Nanobody variants against a rhodanese domain-containing protein

Target, a rhodanese domain-containing protein from Gnathostomata: MADCLILNVFCVDSEVSYKQLKTMFPSSSIQLFDVRNPDEFEAGHIPGSTNVPLGELQEALRLSSDQFKQRFGVRAPHKEDSSIVVYCQRGRRSATALDIMWALGFSRARHYAGGYSDWVQREEQ

Starting nanobody, numbered sequentially along the chain: QLQLVESGGGLVQAGGSMRLSCAASRNIHGYILGWHRQAPGKQRELVAKIIGTSTDYADSVKGRFTISRDNTKNTVYLQMNSLKVEDTAVYYCAAATPGERRVYWGQGTQVTVSS

Predicted complex (target, then binder):
């Protein structure tokens, strides 16, 4: 994608590939967020992901850790965490999610740019 | 459109110090920001970058150069200490985010380190 090539100028690791994502799943440390709409999430999502719709993301990340856990059932991300991965259907919404997260100080957040579409394709091989 | 303007370059003796500034035309909060340099006959290389509070440096400048930013002034700095002749280059400020489809570059400022 064009945004991936642009960020290579900075040697920034802003993307997670399907293979990288698969290697992270045995670890309980991954924080995987699906920023699609709830109906998309209910219709199918990456196992172990938590739905934080893009339109709610900024407000969600400003919650206290206890409020975040109460609302989403998982621990809140910390700004220095390197285990935060967001995804959407094909990568556009998740790139916007990264802009939001980096602006809020979550500077190590990455996205799975292939999204749920790529996940489904790869899992059916 | 984001505009970046570098300043602070010039001539300095080896072992000296110099501070480069990069003024942004609007809010740089959330951008990855960096300094690149291009020495004569060489490719442009990343010197330093900052995302939030996280900084990273090329090995050749580690311990001598410090990148910082002041979001209230929309400004990025490069403090260069213990300068060497091989640091002679045009230094460029750059900015990008995942959601935008371009890297914003400044015009460059010449740094010349004399022995």

All structures and binding outcomes here were predicted by computer, and none was measured.

Round 1. G99S gave a predicted gain in binding over the starting design. In CDR3, glycine had hydrogen-bonded to target D99 through its backbone. Serine kept that bond, added a side-chain bond to the same aspartate and contacted target A95. A hydroxyl suits a nearby carboxylate, which may explain the gain. The variant became the parent sequence.

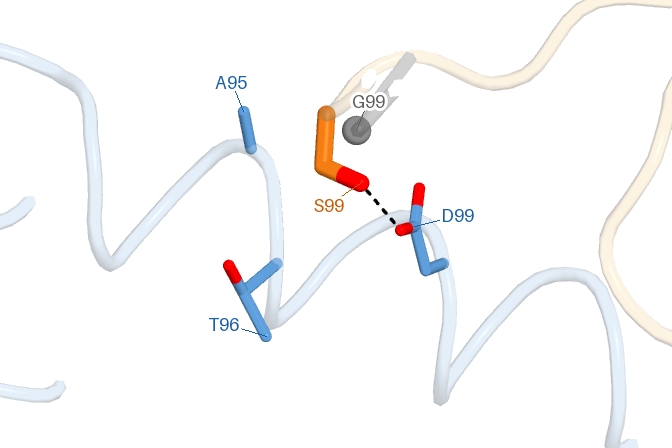
G99S near target A95, T96 and D99, with the old side chain gray, the new one orange and target residues blue. Each close-up shows one of several predicted models, with close polar atoms joined by dashes; a bond that most other predictions lack is treated as absent in the text.

Round 2. With S54A, the binder was expected to bind about as well as the parent sequence. Serine and alanine at this CDR2 position both only grazed target S107, so the hydroxyl seemed dispensable. A salt bridge appeared between binder R101 and target E15, without evident benefit. The edit was not kept.

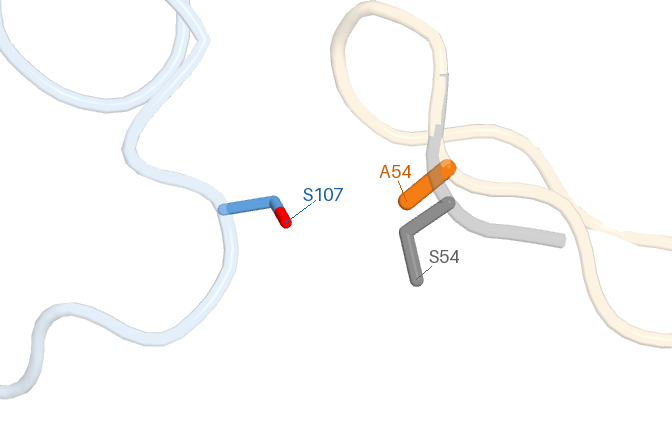
S54A beside target S107.

Round 3. According to the model, I32M+V103I probably impaired recognition of the target. Methionine in CDR1 met target F10, V12 and W102, as isoleucine had, and position 103 in CDR3 still lay against target I6 and V9. The unchanged contacts neither explained the loss nor singled out an edit, and both were dropped.

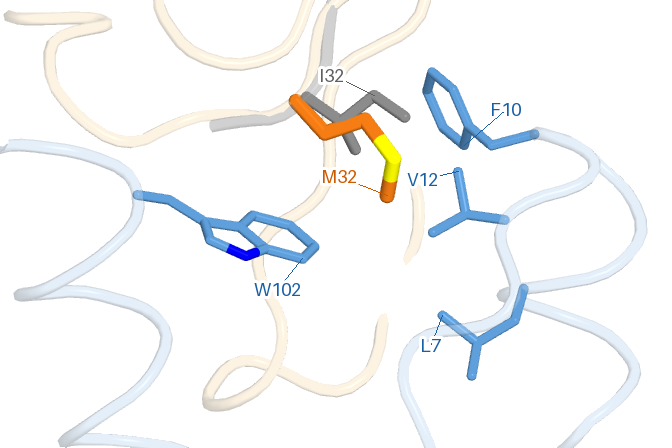
I32M among target L7, F10, V12 and W102.

Round 4. For P98T against the parent sequence, predicted binding was worse. The CDR3 proline had rested against target A95, L98 and W102. Threonine gained a backbone hydrogen bond to target D99 but lost the leucine and tryptophan contacts, suggesting that nonpolar coverage mattered more here. Proline stayed.

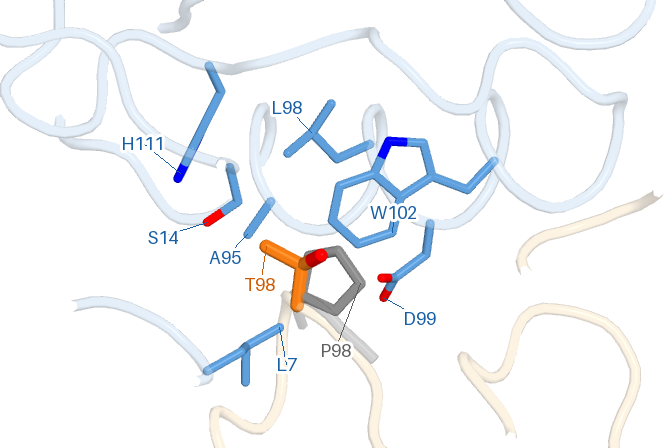
P98T with target A95, L98, D99 and W102.

Round 5. S54T came out level with the parent sequence in predicted binding. Threonine turned this CDR2 position's glancing contact with target S107 into a hydrogen bond, and binder R101 again paired with target E15. Such polar contacts may gain little over bonding to water. The edit was set aside.

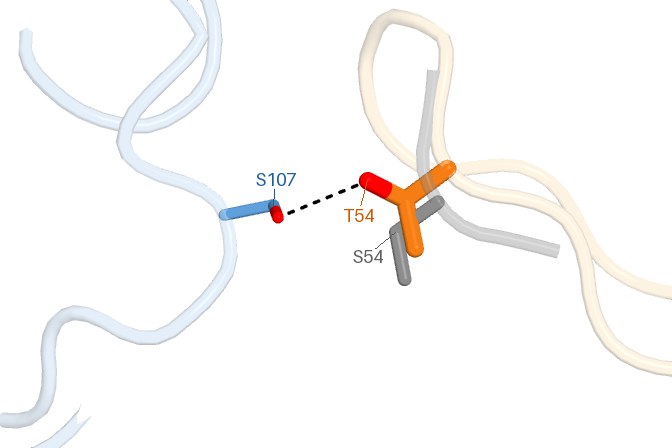
S54T beside target S107.

Round 6. With H29F+P98L, the binder was expected to bind far better. In CDR1, histidine had only brushed target A103, whereas phenylalanine lay against Q58, A103 and L104. In CDR3, leucine kept contact with target A95 and L98, reached S14 and formed a backbone hydrogen bond to D99. Binder T97 and S99 also settled against target D99 and T96, while binder I32 and I51 lost target V12. Larger nonpolar side chains plausibly covered the helical surface better, though neither edit was tested alone. Both entered the parent sequence.

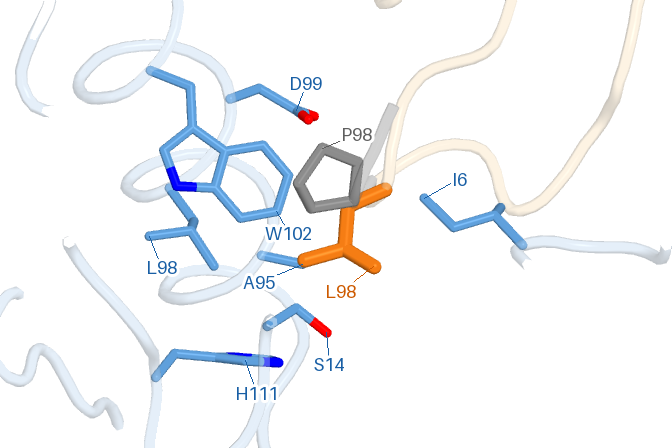
P98L with target I6, S14, A95, L98, D99 and W102.

Round 7. The model indicated that G30Y probably enhanced recognition. The CDR1 glycine had scarcely reached target D99 and A103. Tyrosine covered target I100 and A103 and hydrogen-bonded to Q58, which binder F29 no longer touched. A ring with a polar tip seemed well matched to this nonpolar patch and its neighboring amide. The edit was carried forward.

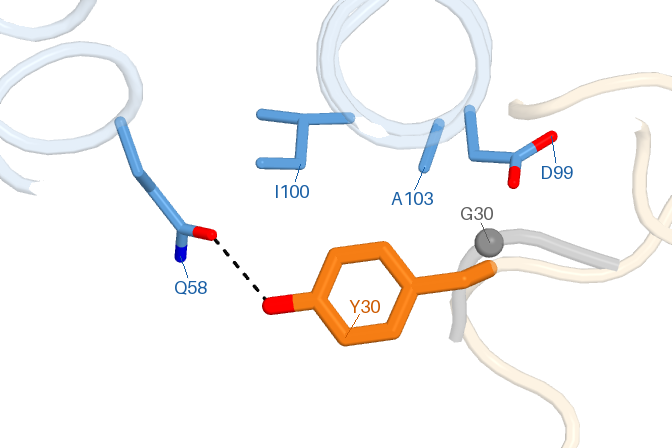
G30Y with target Q58, D99, I100 and A103.

Round 8. For G52V against the parent sequence, predicted binding was far worse. The CDR2 glycine had skimmed target W102 and A103. Valine pressed against A103, but binder F29 lost target L104 and binder R101 lost target A2. The loop may need a backbone shape that glycine adopts easily and a beta-branched residue resists. Glycine was retained.

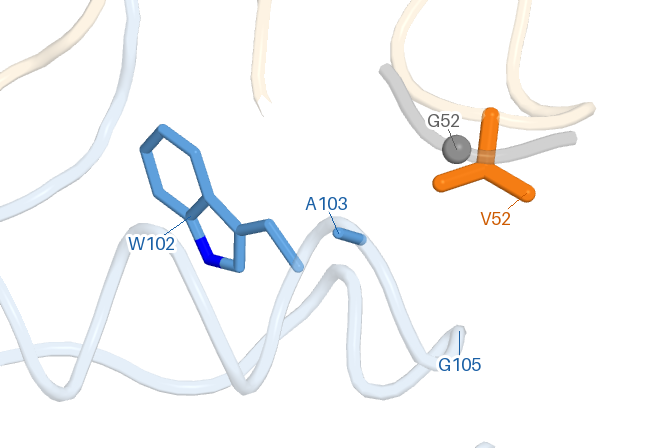
G52V near target W102, A103 and G105.

Round 9. I32E brought a predicted loss of binding relative to the parent sequence. Isoleucine in CDR1 had sat against target F10 and W102. With glutamate the binder shifted, and the residue instead met target L7, N8 and V9, hydrogen-bonding to the backbone of N8 and V9. A charge was probably too costly to bury beside the aromatic rings. The edit was dropped.

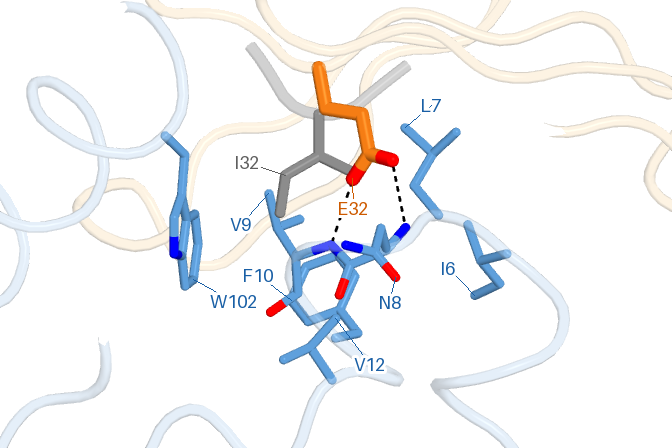
I32E with target L7, N8, V9, F10 and W102.

Round 10. With V103I, the binder was expected to bind about equally well. This CDR3 position kept target V9 and exchanged L5 for F10, apparently an even trade of nonpolar contacts. That pointed toward I32M as the liability in round 3, although the parent sequence had since changed. Valine stayed.

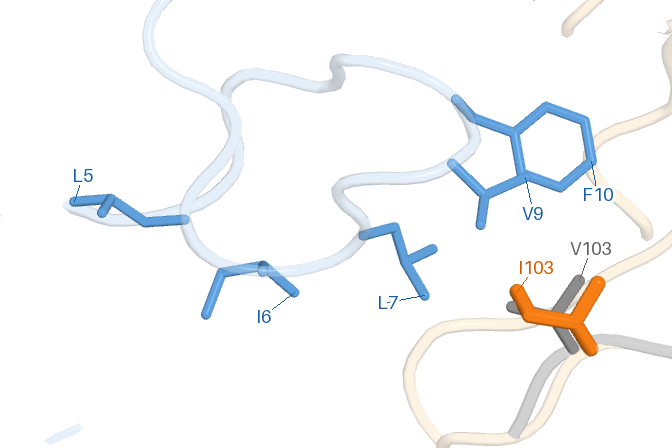
V103I among target L5, I6, V9 and F10.

Round 11. By the model's account, S99N probably left recognition intact. Asparagine kept the CDR3 backbone bond to target D99, but its side chain bonded to target T96 instead of D99. Either small polar residue seemed able to find a partner on this helix. Serine remained in the parent sequence.

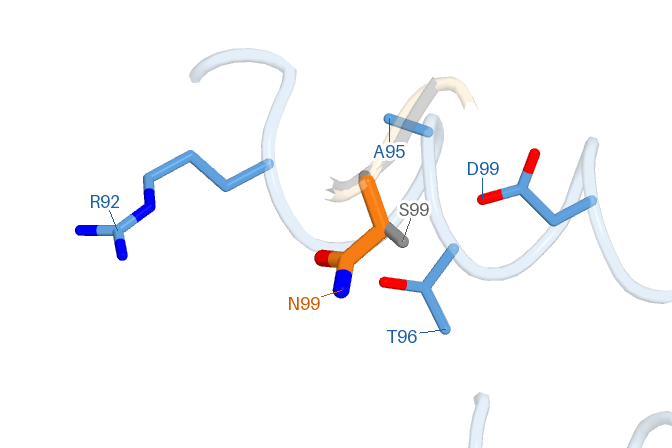
S99N near target R92, A95, T96 and D99.

Round 12. For Y30D+R102N against the parent sequence, predicted binding was worse. Aspartate in CDR1 gave up tyrosine's contacts with target Q58, I100 and A103 and sat against target D99, a like charge. In CDR3, arginine had been marginally close to target L5 and I6, and asparagine found no lasting contact. Position 30 looked the likelier cause, but the edits were not separated. Neither was kept.

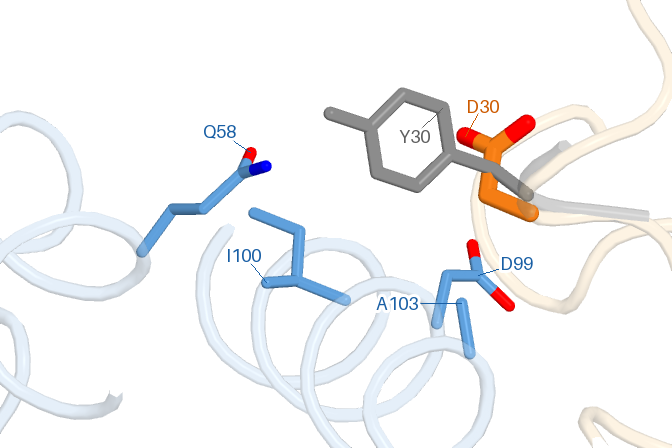
Y30D with target Q58, D99, I100 and A103.

Round 13. Y30G+A95S fell below the parent sequence in predicted binding. Removing the CDR1 ring erased the hydrogen bond to target Q58 and the close fit over I100 and A103. Binder position 95 in CDR3 only grazed target F10 as either residue. Undoing round 7 was probably enough to explain the loss, and both edits were discarded.

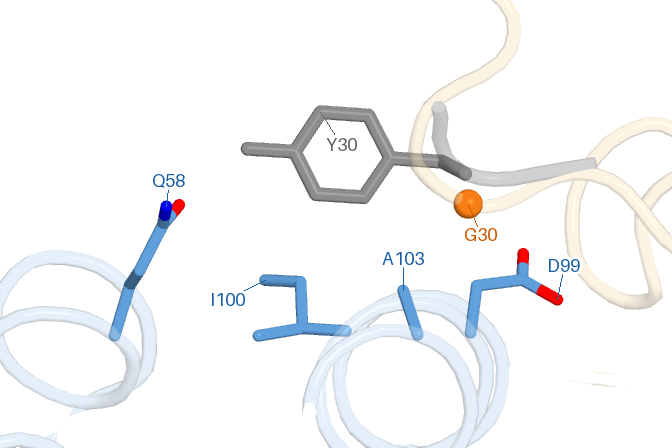
Y30G with target Q58, D99, I100 and A103.

Round 14. With F29Y+I51V, the binder was expected to perform much like the parent sequence. Tyrosine in CDR1 held target A103 but lost L104, while the shorter valine in CDR2 still reached target W102. Both edits preserved the general character of the side chain, which may be why they were tolerated. Neither was adopted.

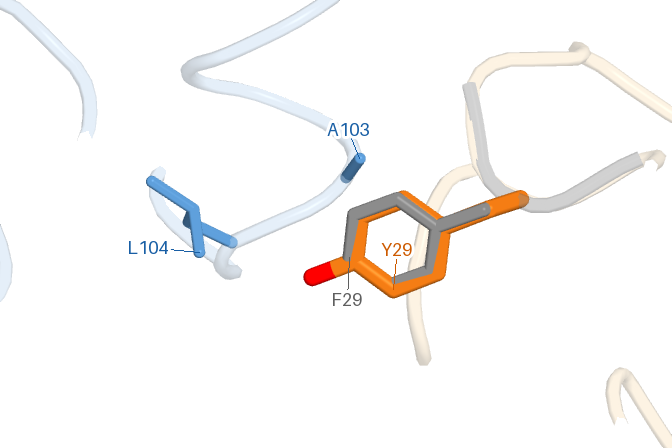
F29Y beside target A103 and L104.

Round 15. In the model, A96P probably impaired recognition severely. The CDR3 residue still touched target F10, but binder T97 lost target D99, binder L98 lost target I6, and binder K49 lost its bond to the target F10 backbone. Proline restricts the backbone and lacks an amide hydrogen, so it may have distorted the loop. Alanine stayed.

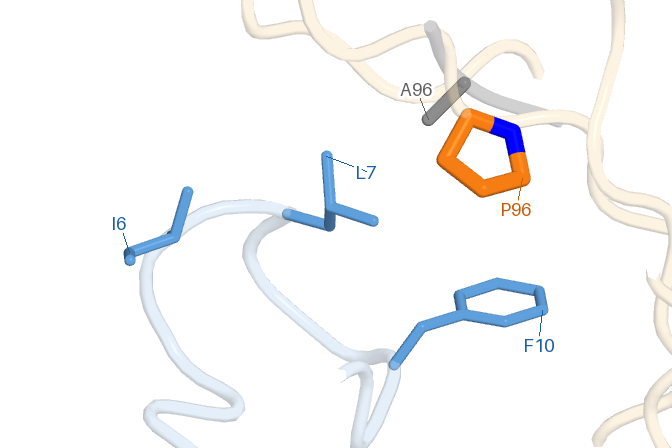
A96P near target I6, L7 and F10.

Round 16. For I51V alone against the parent sequence, predicted binding was about equivalent. Valine preserved the CDR2 contact with target W102, as in round 14, and binder R101 lost target A2 at no apparent cost. Isoleucine's extra carbon seemed unnecessary, but the parent sequence was left unchanged.

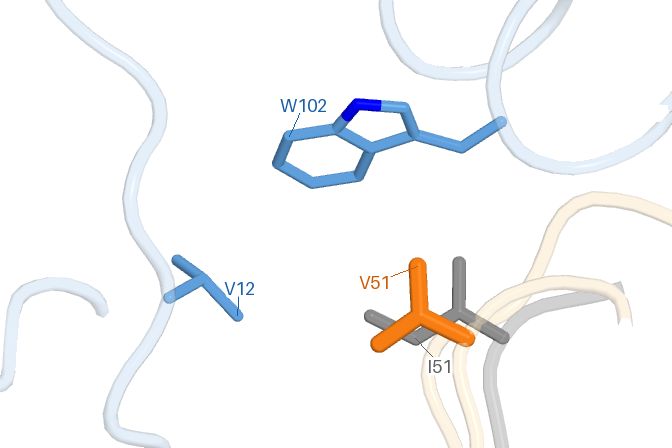
I51V beside target V12 and W102.

Round 17. G52Y gave a predicted loss of binding relative to the parent sequence and was dropped. Where the CDR2 glycine had hardly met the target, tyrosine contacted A103, L104 and G105, yet this did not help. Since the smaller valine had fared worse still, backbone preference seemed a better explanation than bulk alone.

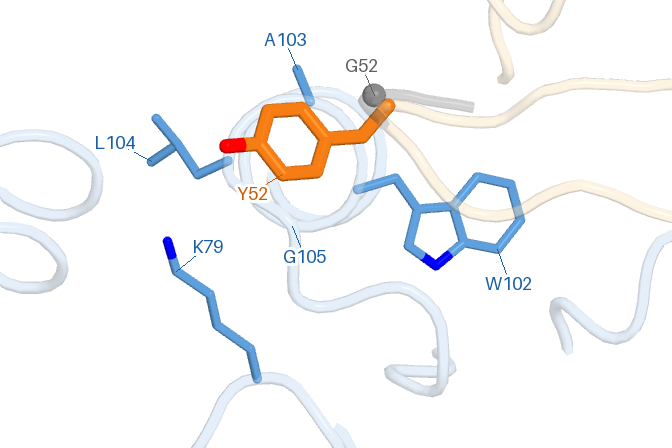
G52Y with target W102, A103, L104 and G105.

The best design overall was the parent sequence established in round 7. It carried H29F+G30Y+P98L+G99S, had a confidently modelled interface and was predicted to bind far better than the start.

Final sequence: QLQLVESGGGLVQAGGSMRLSCAASRNIFYYILGWHRQAPGKQRELVAKIIGTSTDYADSVKGRFTISRDNTKNTVYLQMNSLKVEDTAVYYCAAATLSERRVYWGQGTQVTVSS

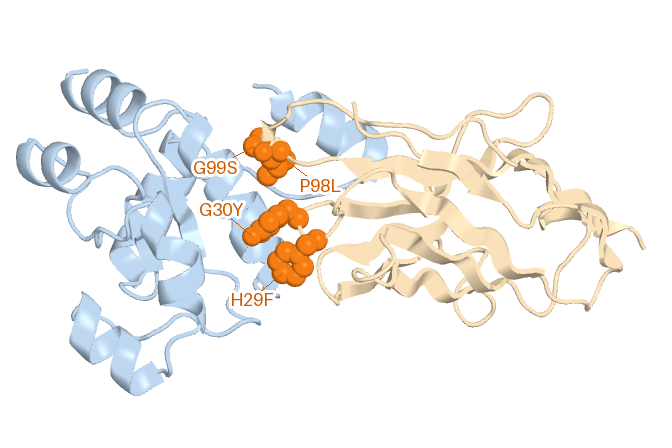
The final complex, with the target pale blue, the binder pale orange and side chains that differ from the start as orange spheres.

The predictions favored a binder that covered target V9, F10 and W102 with largely nonpolar side chains. Binder I32, I51, A94, A96 and V103 did this with framework H36, L46 and W105, while H36 and K49 hydrogen-bonded to the target backbone from V9 to C11. Along the target helix from A95 to L104, the favored binder had an aromatic residue at 29 together with leucine at 98, tyrosine at 30 reaching target Q58, and serine or asparagine at 99 for hydrogen bonding.

Conservative edits at binder positions 51, 54 and 103 made little predicted difference. The predictions argued against replacing glycine at 52, placing proline at 96, removing the ring at 30, using threonine at 98, or putting glutamate, and possibly methionine, at 32.